A minibinder against a GNAT family N-acetyltransferase

The binder covers a surface made of one face of a helix near the target's N-terminus, a neighboring loop, and a cleft lined by strands and a later helix. The target is a GNAT family N-acetyltransferase from Oxalobacteraceae, and the binder has 63 residues. All structures and binding outcomes described here are computed rather than measured.

Target sequence: MLTEIRQATQSDHDAICLLAEEINLQHHAHSPHVFSAPPGIERDADFWRAAIDDGDGILLLATREQRVVGLLRARMMLPAETPFLRSRSVCHIGTVVVTVSMQGQGIGKLLLDESERWARSNAAEEIRLEVFDANGAAIGFYDAVGFGMQSHIMTKALLPL

Starting binder: MNPDFGGAELSDEEEAEFERLKQRQREALARAVRDPESRAEFREALEEIFRFMEERGLQIFNI

Computed backbone of the complex, before any changes:
Amino acid sequence: MLTEIRQATQSDHDAICLLAEEINLQHHAHSPHVFSAPPGIERDADFWRAAIDDGDGILLLATREQRVVGLLRARMMLPAETPFLRSRSVCHIGTVVVTVSMQGQGIGKLLLDESERWARSNAAEEIRLEVFDANGAAIGFYDAVGFGMQSHIMTKALLPL
Amino acid sequence: MNPDFGGAELSDEEEAEFERLKQRQREALARAVRDPESRAEFREALEEIFRFMEERGLQIFNI
Repeated sequence: MLTEIRQATQSDHDAICLLAEEINLQHHAHSPHVFSAPPGIERDADFWRAAIDDGDGILLLATREQRVVGLLRARMMLPAETPFLRSRSVCHIGTVVVTVSMQGQGIGKLLLDESERWARSNAAEEIRLEVFDANGAAIGFYDAVGFGMQSHIMTKALLPL
Repeated sequence: MNPDFGGAELSDEEEAEFERLKQRQREALARAVRDPESRAEFREALEEIFRFMEERGLQIFNI
């Protein structure tokens, strides 16, 4: 079965919002103590409408038989303002979704490969993304396609007095 | 390269159930794109397959 990668247009807005709701529900299902149940696609509709036309980013879609089955959103990051750090041109991937029924078929790698081409065409020196520590499958997947761990975000709950 | 799903091994019966849940979710997504009134079914199908996966330690790479 052939998978095609293309840029999103506004006619894709409903499909994009439904895929985004899928990852919202995934987060709630996986970490219900951290993520409340999402209220539905309306909450994020304006965000995705803006993302489709974002001149500093790209929104890629994966299609099979003309049905949208995955998306990837990436943006060029603003330069670091820290004077002692080397300034780097960085592409940040904020969202990668492949609908659960189509996972394990190489669609995620196709989306990533196209995002790398876009990042290179915008002079990016690296691509970054963030994975929750508990998601071992995601960590393994991104490691297998060439990502390496850069840093950790650590949290400490503050209990009521 | 096409990374596999992570997670526990499934019995033959569990594999068949997982395939049924995937088919339900695929069909529900296709309908929900075209018909706003079917979006409750899409959410229900997602909740069911994610519950099945979480109970068995199956993971997905979405971020």

The binder's two helices lie against the target helix that runs through Asp14 to His30 and the target loop around Val100. Its C-terminal tail, Gln59 to Ile63, reaches into the cleft toward target Val96 and Phe141. Each variant is made from, and compared with, the reference: the best design so far, initially the starting binder.

A32R, in the first binder helix, is expected to reduce affinity greatly. Ala32 rests against target Leu18, whereas arginine finds no lasting partner. The salt bridge from binder Arg39 to target Asp14 also disappears, as does the hydrogen bond from binder Gln25 to target Glu22. A long, charged side chain probably unsettles the close fit here.

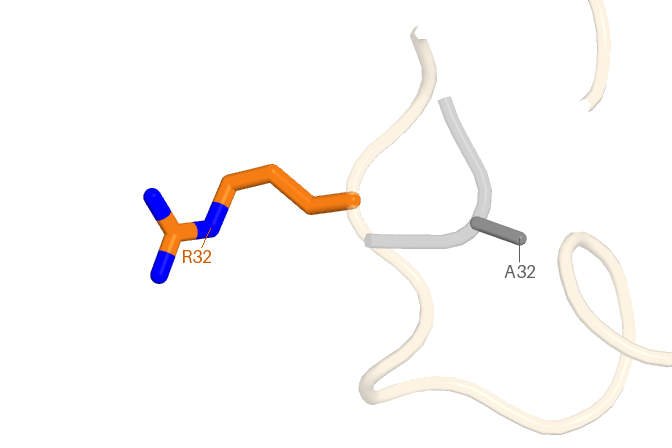
A32R, with the old binder laid onto the new pose, the old side chain gray and the new one orange; target residues, blue in close-ups, are too distant to appear here. Each close-up shows one of several predicted models, with close polar atoms joined by dashes; some don't hold up in repeat predictions, and the text doesn't count them.

F61L, in the tail, leaves predicted affinity about the same. Phe61 touches target Val98, Gln103, Gly108, Ala138 and Phe141. Leucine keeps the Phe141 contact, adds target Ala137 and hydrogen bonds through its backbone to Gln103. The aromatic ring appears dispensable, but the substitution is not kept.

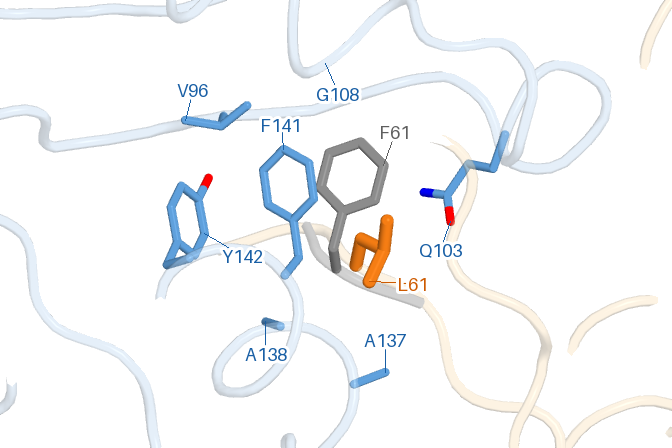
F61L with nearby target residues, including Gln103, Ala137, Ala138 and Phe141.

K22W/F50W is a far poorer predicted binder. In the reference, binder Lys22 in the first helix meets target Ser101, and binder Phe50 in the second lies across target Glu22, Leu25, Gln26, Ala29 and Val100. The variant cannot be placed reliably, so its contacts are unknown. Either tryptophan, or both, may be too bulky.

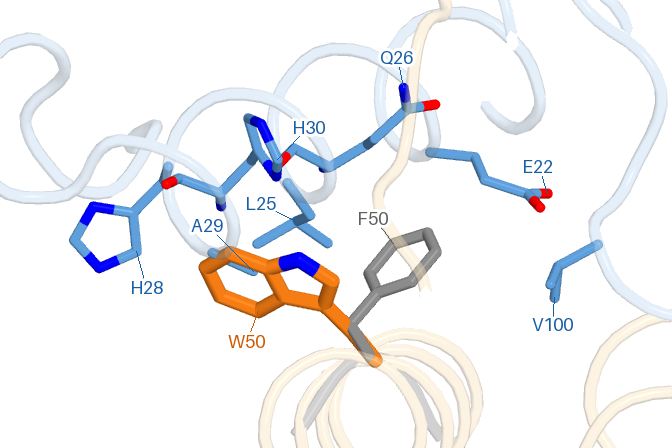
F50W, with the variant laid onto the earlier design's pose, near target Glu22, Leu25, Gln26, Ala29 and Val100.

E54V, in the second helix, is expected to enhance affinity. Glu54 hydrogen bonds to target His30, while valine sits against both His30 and target Ala29. This end of the target helix seems to suit a compact nonpolar group, which costs less to strip of water than a carboxylate. New contacts from binder Asp4 to target Gly104 and binder Phe61 to target Tyr142 may also help. This variant becomes the reference.

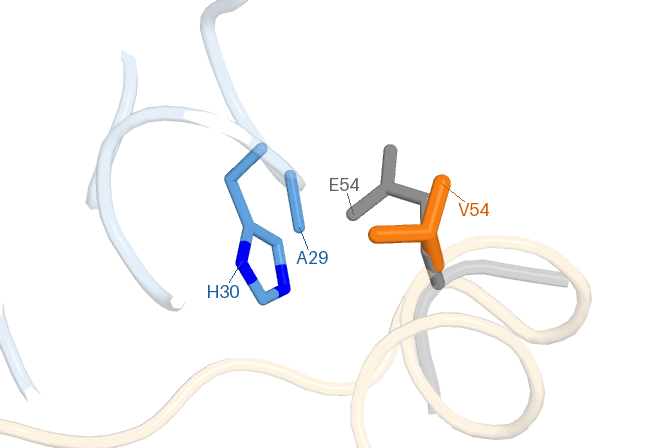
E54V beside target Ala29 and His30.

With Q25Y/R39Q, predicted affinity falls sharply. Gln25, in the first binder helix, hydrogen bonds to target Glu22, Thr99 and Ser101; tyrosine keeps only the Glu22 bond, while still touching target Val100. In the second helix, glutamine at 39 stays against target Ile41 but loses the Asp14 salt bridge and the Leu18 contact. Added bulk and lost charge are both plausible causes, and this pair cannot separate them.

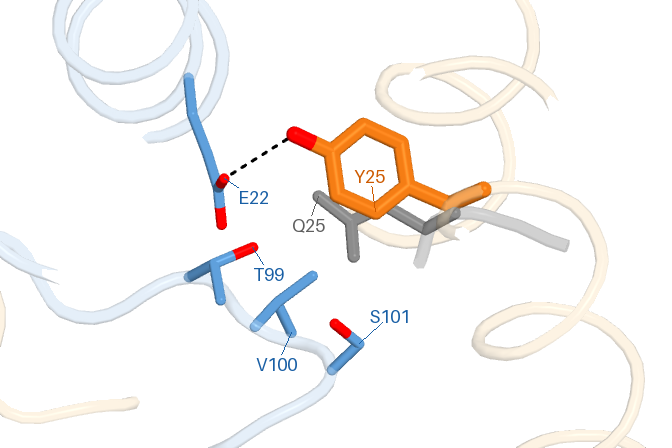
Q25Y among target Glu22, Thr99, Val100 and Ser101.

Q25R gives a much poorer predicted binder. Glutamine fits between target Glu22 and the Val100 loop, but with arginine no dependable arrangement of the complex emerges. Although arginine could in principle pair with Glu22, its length may be hard to accommodate; there are no contacts to confirm this.

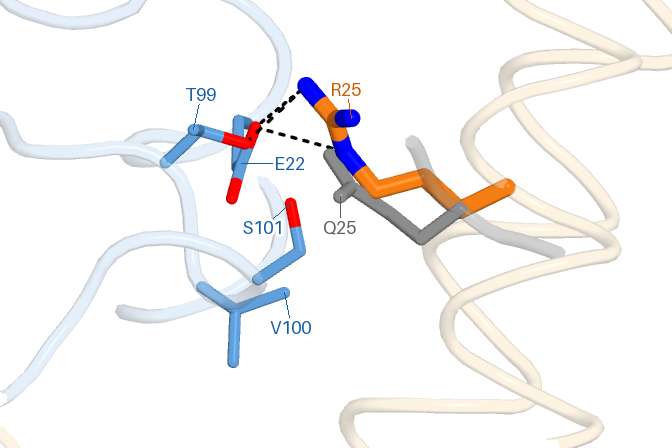
Q25R with target Glu22, Thr99, Val100 and Ser101.

V33R, in the first helix, is expected to reduce affinity. Valine covers target Ala15 and Leu18. Arginine leaves that nonpolar patch, hydrogen bonds to the backbone of target Val68 and lies against target Arg67. The new bond probably cannot repay the lost fit and the closeness of like charges.

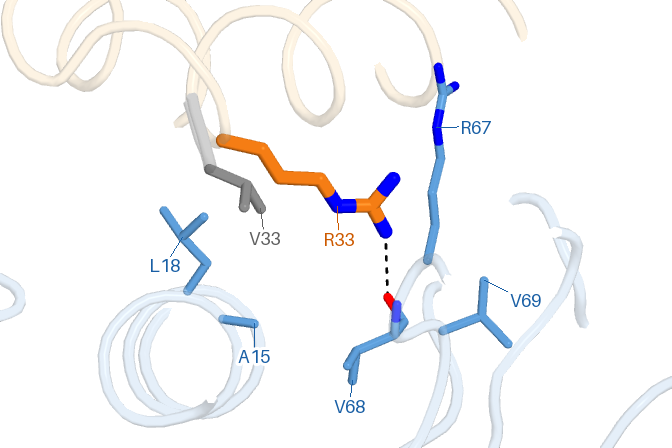
V33R near target Ala15, Leu18, Arg67 and Val68.

R43W, in the second helix, makes a poorer predicted binder. Arg43 forms a salt bridge with target Glu21, hydrogen bonds to the backbone of target Pro38 and touches target Leu25. Tryptophan spreads over target Leu18, Glu21, Leu25 and Ile41 but makes neither polar interaction, suggesting that these matter more here than extra nonpolar surface.

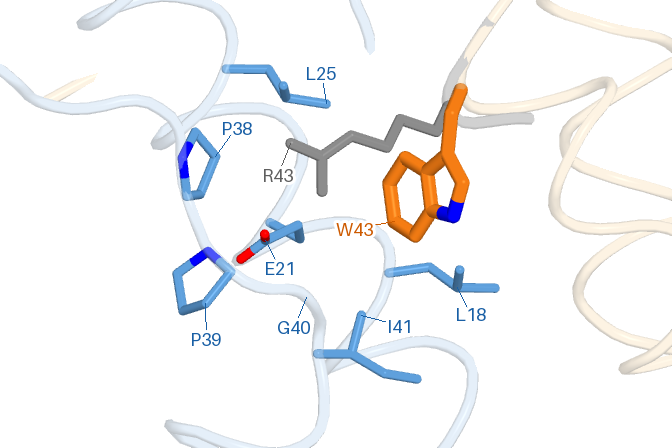
R43W with target Leu18, Glu21, Leu25, Pro38 and Ile41.

The tail substitution N62W lowers predicted affinity. Asn62 tucks against target Ile23 and Val97 and hydrogen bonds to target Gln26, Gln103 and the Val98 backbone. Tryptophan instead lies by target Gln26, His27 and Asn135, with a backbone hydrogen bond to Asn135. The large ring apparently cannot occupy the small, partly polar site.

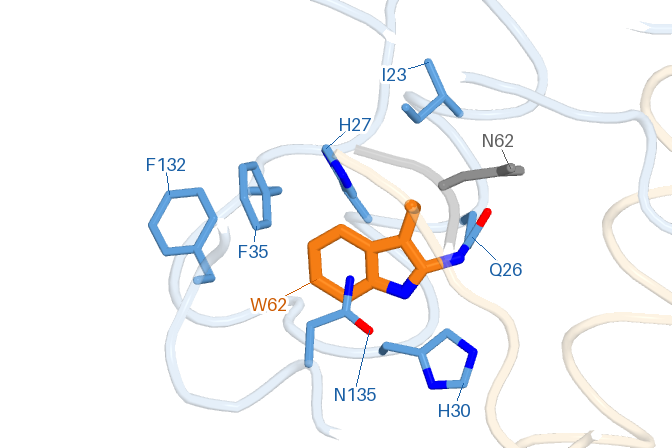
N62W near target Ile23, Gln26, His27 and Asn135.

L46F, in the second helix, is expected to reduce affinity. Phenylalanine retains leucine's contacts with target Glu22 and Leu25 and also reaches target Val100. However, binder Phe50 loses target Glu22 and binder Asp4 loses target Gly104. The ring may displace its neighbors, so a gain at one residue need not benefit the whole interface.

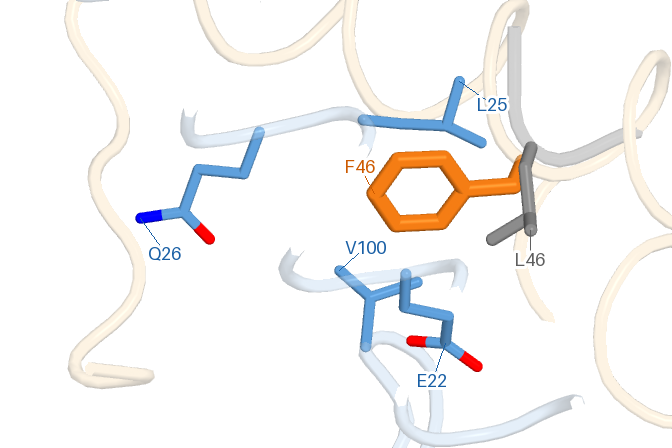
L46F among target Glu22, Leu25, Gln26 and Val100.

Q25F is a far poorer predicted binder. The ring touches target Glu22 and Val100 without glutamine's hydrogen bonds. Farther along the helix, binder Leu29 loses target Thr99, and binder Val33 loses target Ala15 and Leu18. The same losses occur with Q25Y/R39Q, which suggests that a large residue at 25 levers the first helix away.

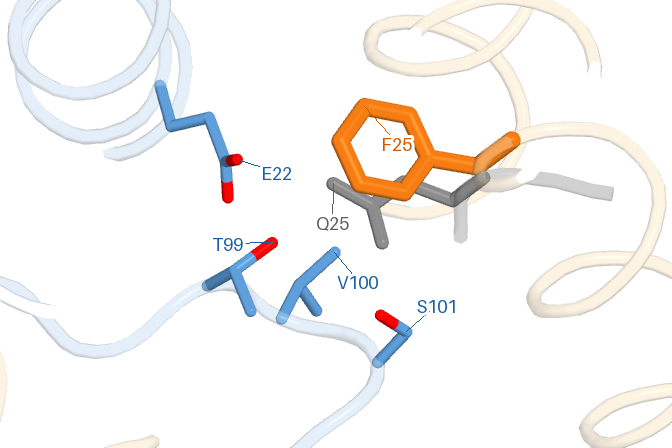
Q25F beside target Glu22, Thr99, Val100 and Ser101.

M53Y, in the second helix, is expected to reduce affinity substantially. Both side chains touch target Val100, so the local contacts do not explain the drop. The effect may be indirect, since the tail rearranges: binder Ile60 loses target Val100 and Gln103, and binder Phe61 loses target Val96, although other tail contacts form.

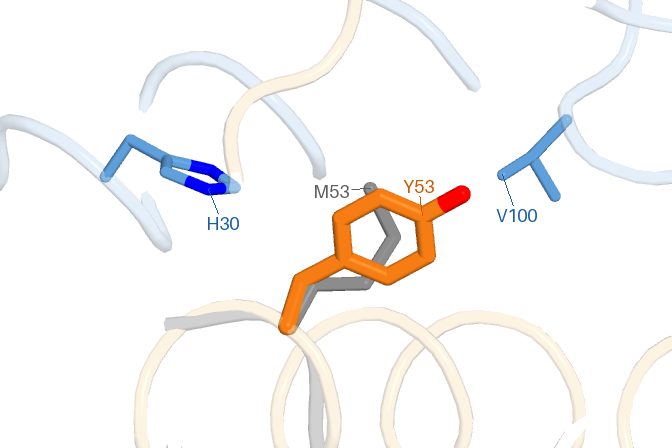
M53Y with target His30 and Val100.

For I60D/N62D, predicted affinity is essentially unchanged. Binder Ile60 touches target Gln26, Val100 and Gln103, whereas aspartate only grazes target Ala137. Binder Asp62 exchanges asparagine's hydrogen bonds for contact with target Gly104. The binder shifts, and its Ile63 gains a backbone hydrogen bond with target Gly108 and contact with target Phe141, perhaps compensating for the losses. The reference stays as it is.

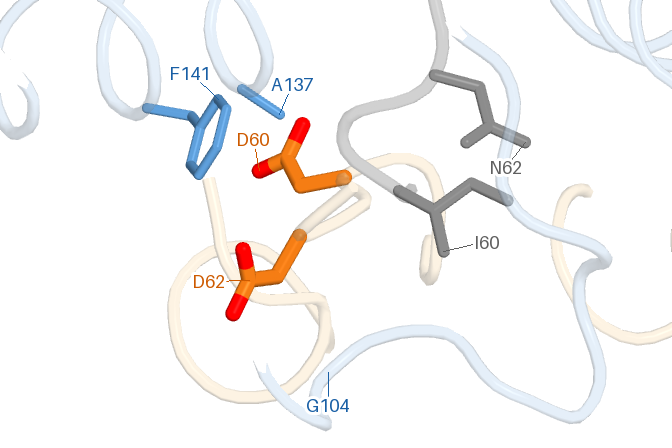
I60D/N62D, with the old binder laid onto the new pose, near target Gly104, Ala137 and Phe141.

V33L yields a poorer predicted binder. Leucine keeps valine's contacts with target Ala15 and Leu18 and adds target Arg67, so the contacts offer no clear cause. Taken with V33R, the result suggests that a short side chain fits this position better.

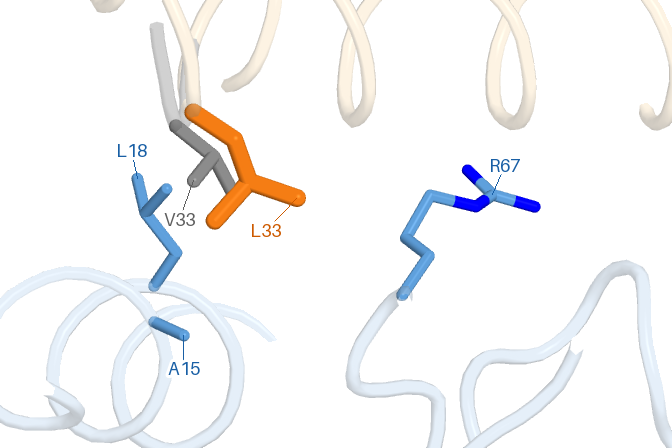
V33L beside target Ala15, Leu18 and Arg67.

R39E/F50Y, in the second helix, is expected to reduce affinity. Glutamate at 39 touches target Ile41 and hydrogen bonds to its backbone, but loses the salt bridge with target Asp14 and the contact with target Leu18. Tyrosine at 50 covers much the same surface as phenylalanine and hydrogen bonds to the backbone of target Glu22. Reversing the charge near Asp14 is a plausible cause, although neither substitution is tested alone.

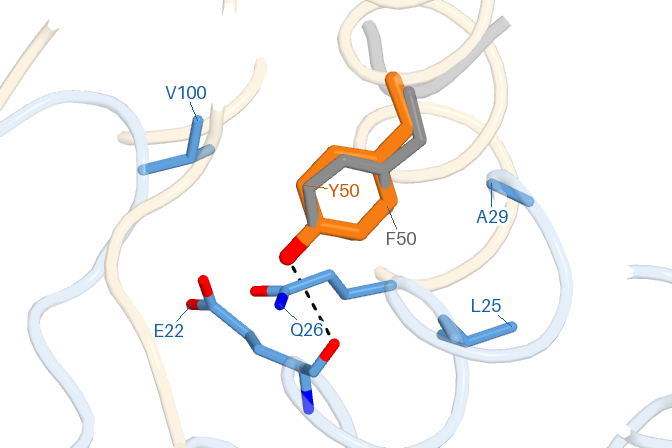
F50Y among target Glu22, Leu25, Gln26, Ala29 and Val100.

I60K is expected to bind about as well as the reference. Lysine keeps contact with target Gln26, leaves target Val100 and Gln103, and instead touches target His30 and hydrogen bonds to His27. This tail position seems able to trade one set of partners for another. The substitution is not carried forward.

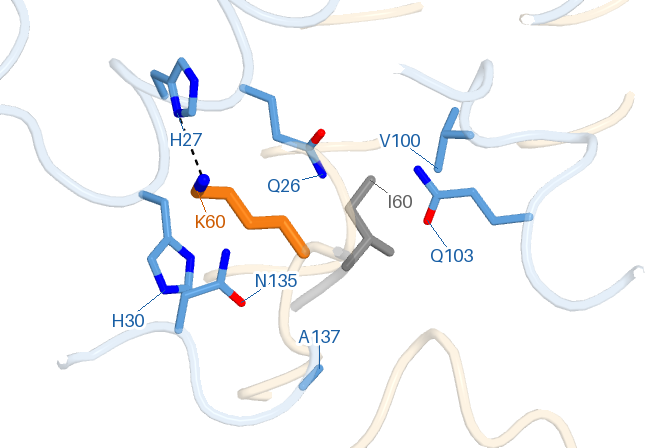
I60K among target Gln26, His27, His30, Val100 and Gln103.

F61P is a better predicted binder. Phenylalanine contacts much of the target cleft, including Val96, Val98 and Tyr142, while proline retains only target Ala138 and Phe141. Its neighbors gain hydrogen bonds: binder Gln59 to the backbone of target Ala137, the binder Ile60 backbone to target Gln26 in place of Asn135, and the binder Asn62 backbone to target Asn135. Proline restricts the backbone as leucine does not, and may hold the tail in a favorable shape. The reference now carries E54V/F61P.

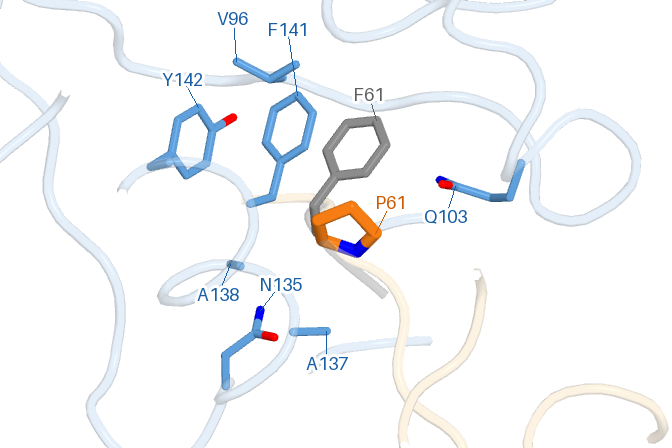
F61P with target Val96, Asn135, Ala137, Ala138, Phe141 and Tyr142.

Q25V/R26A, in the first helix, is expected to enhance affinity. Valine gives up the hydrogen bonds to target Glu22, Thr99 and Ser101 but stays against target Val100. Binder Arg26 leans on target Ser101, which alanine scarcely reaches. No new contact explains the gain; smaller side chains may let the helix settle more easily, though neither substitution can be credited alone. The result fits the idea that bulk, more than lost hydrogen bonds, hurts the other variants at 25. Both substitutions are kept.

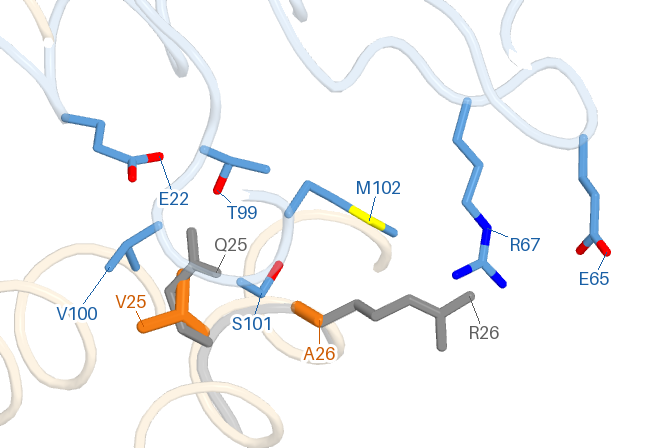
Q25V/R26A near target Glu22, Thr99, Val100, Ser101 and Met102.

The best design overall carries Q25V/R26A/E54V/F61P. It is a far better predicted binder than the starting design, and its interface is modelled with confidence.

Final binder: MNPDFGGAELSDEEEAEFERLKQRVAEALARAVRDPESRAEFREALEEIFRFMVERGLQIPNI

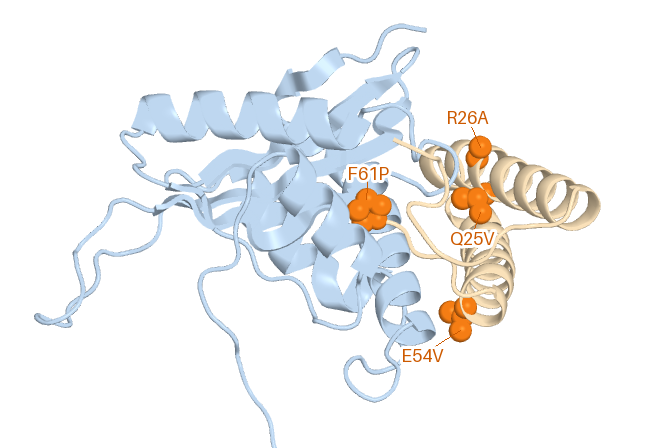
The whole final complex, with the target pale blue, the binder pale orange and the side chains changed by Q25V/R26A/E54V/F61P shown as orange spheres.

Against this target, the predictions favor two closely fitted helices with a nonpolar face. Binder Leu29, Ala32, Val33 and Phe42 surround target Leu18, binder Leu46 and Phe50 cover target Glu22 and Leu25, and binder Val25, Ile49 and Met53 meet target Val100. Compact side chains are preferred at binder positions 32 and 33 and at 25 and 26 taken together, and valine is preferred to glutamate at 54. Beside this face, binder Arg39 and Arg43 pair with target Asp14 and Glu21. The predictions favor keeping both arginines, though the evidence for 39 comes only from double substitutions.

In the tail, they favor proline at 61 and a small polar residue over tryptophan at 62, with binder Gln59 and the backbone of 60, 62 and 63 supplying further hydrogen bonds; position 60 also tolerates a charge. The main thing to avoid is added bulk along the helices: aromatic rings at 25, 46 or 53, arginine at 25, 32 or 33, tryptophans at 22 and 50 together, and even leucine at 33 are all expected to reduce affinity.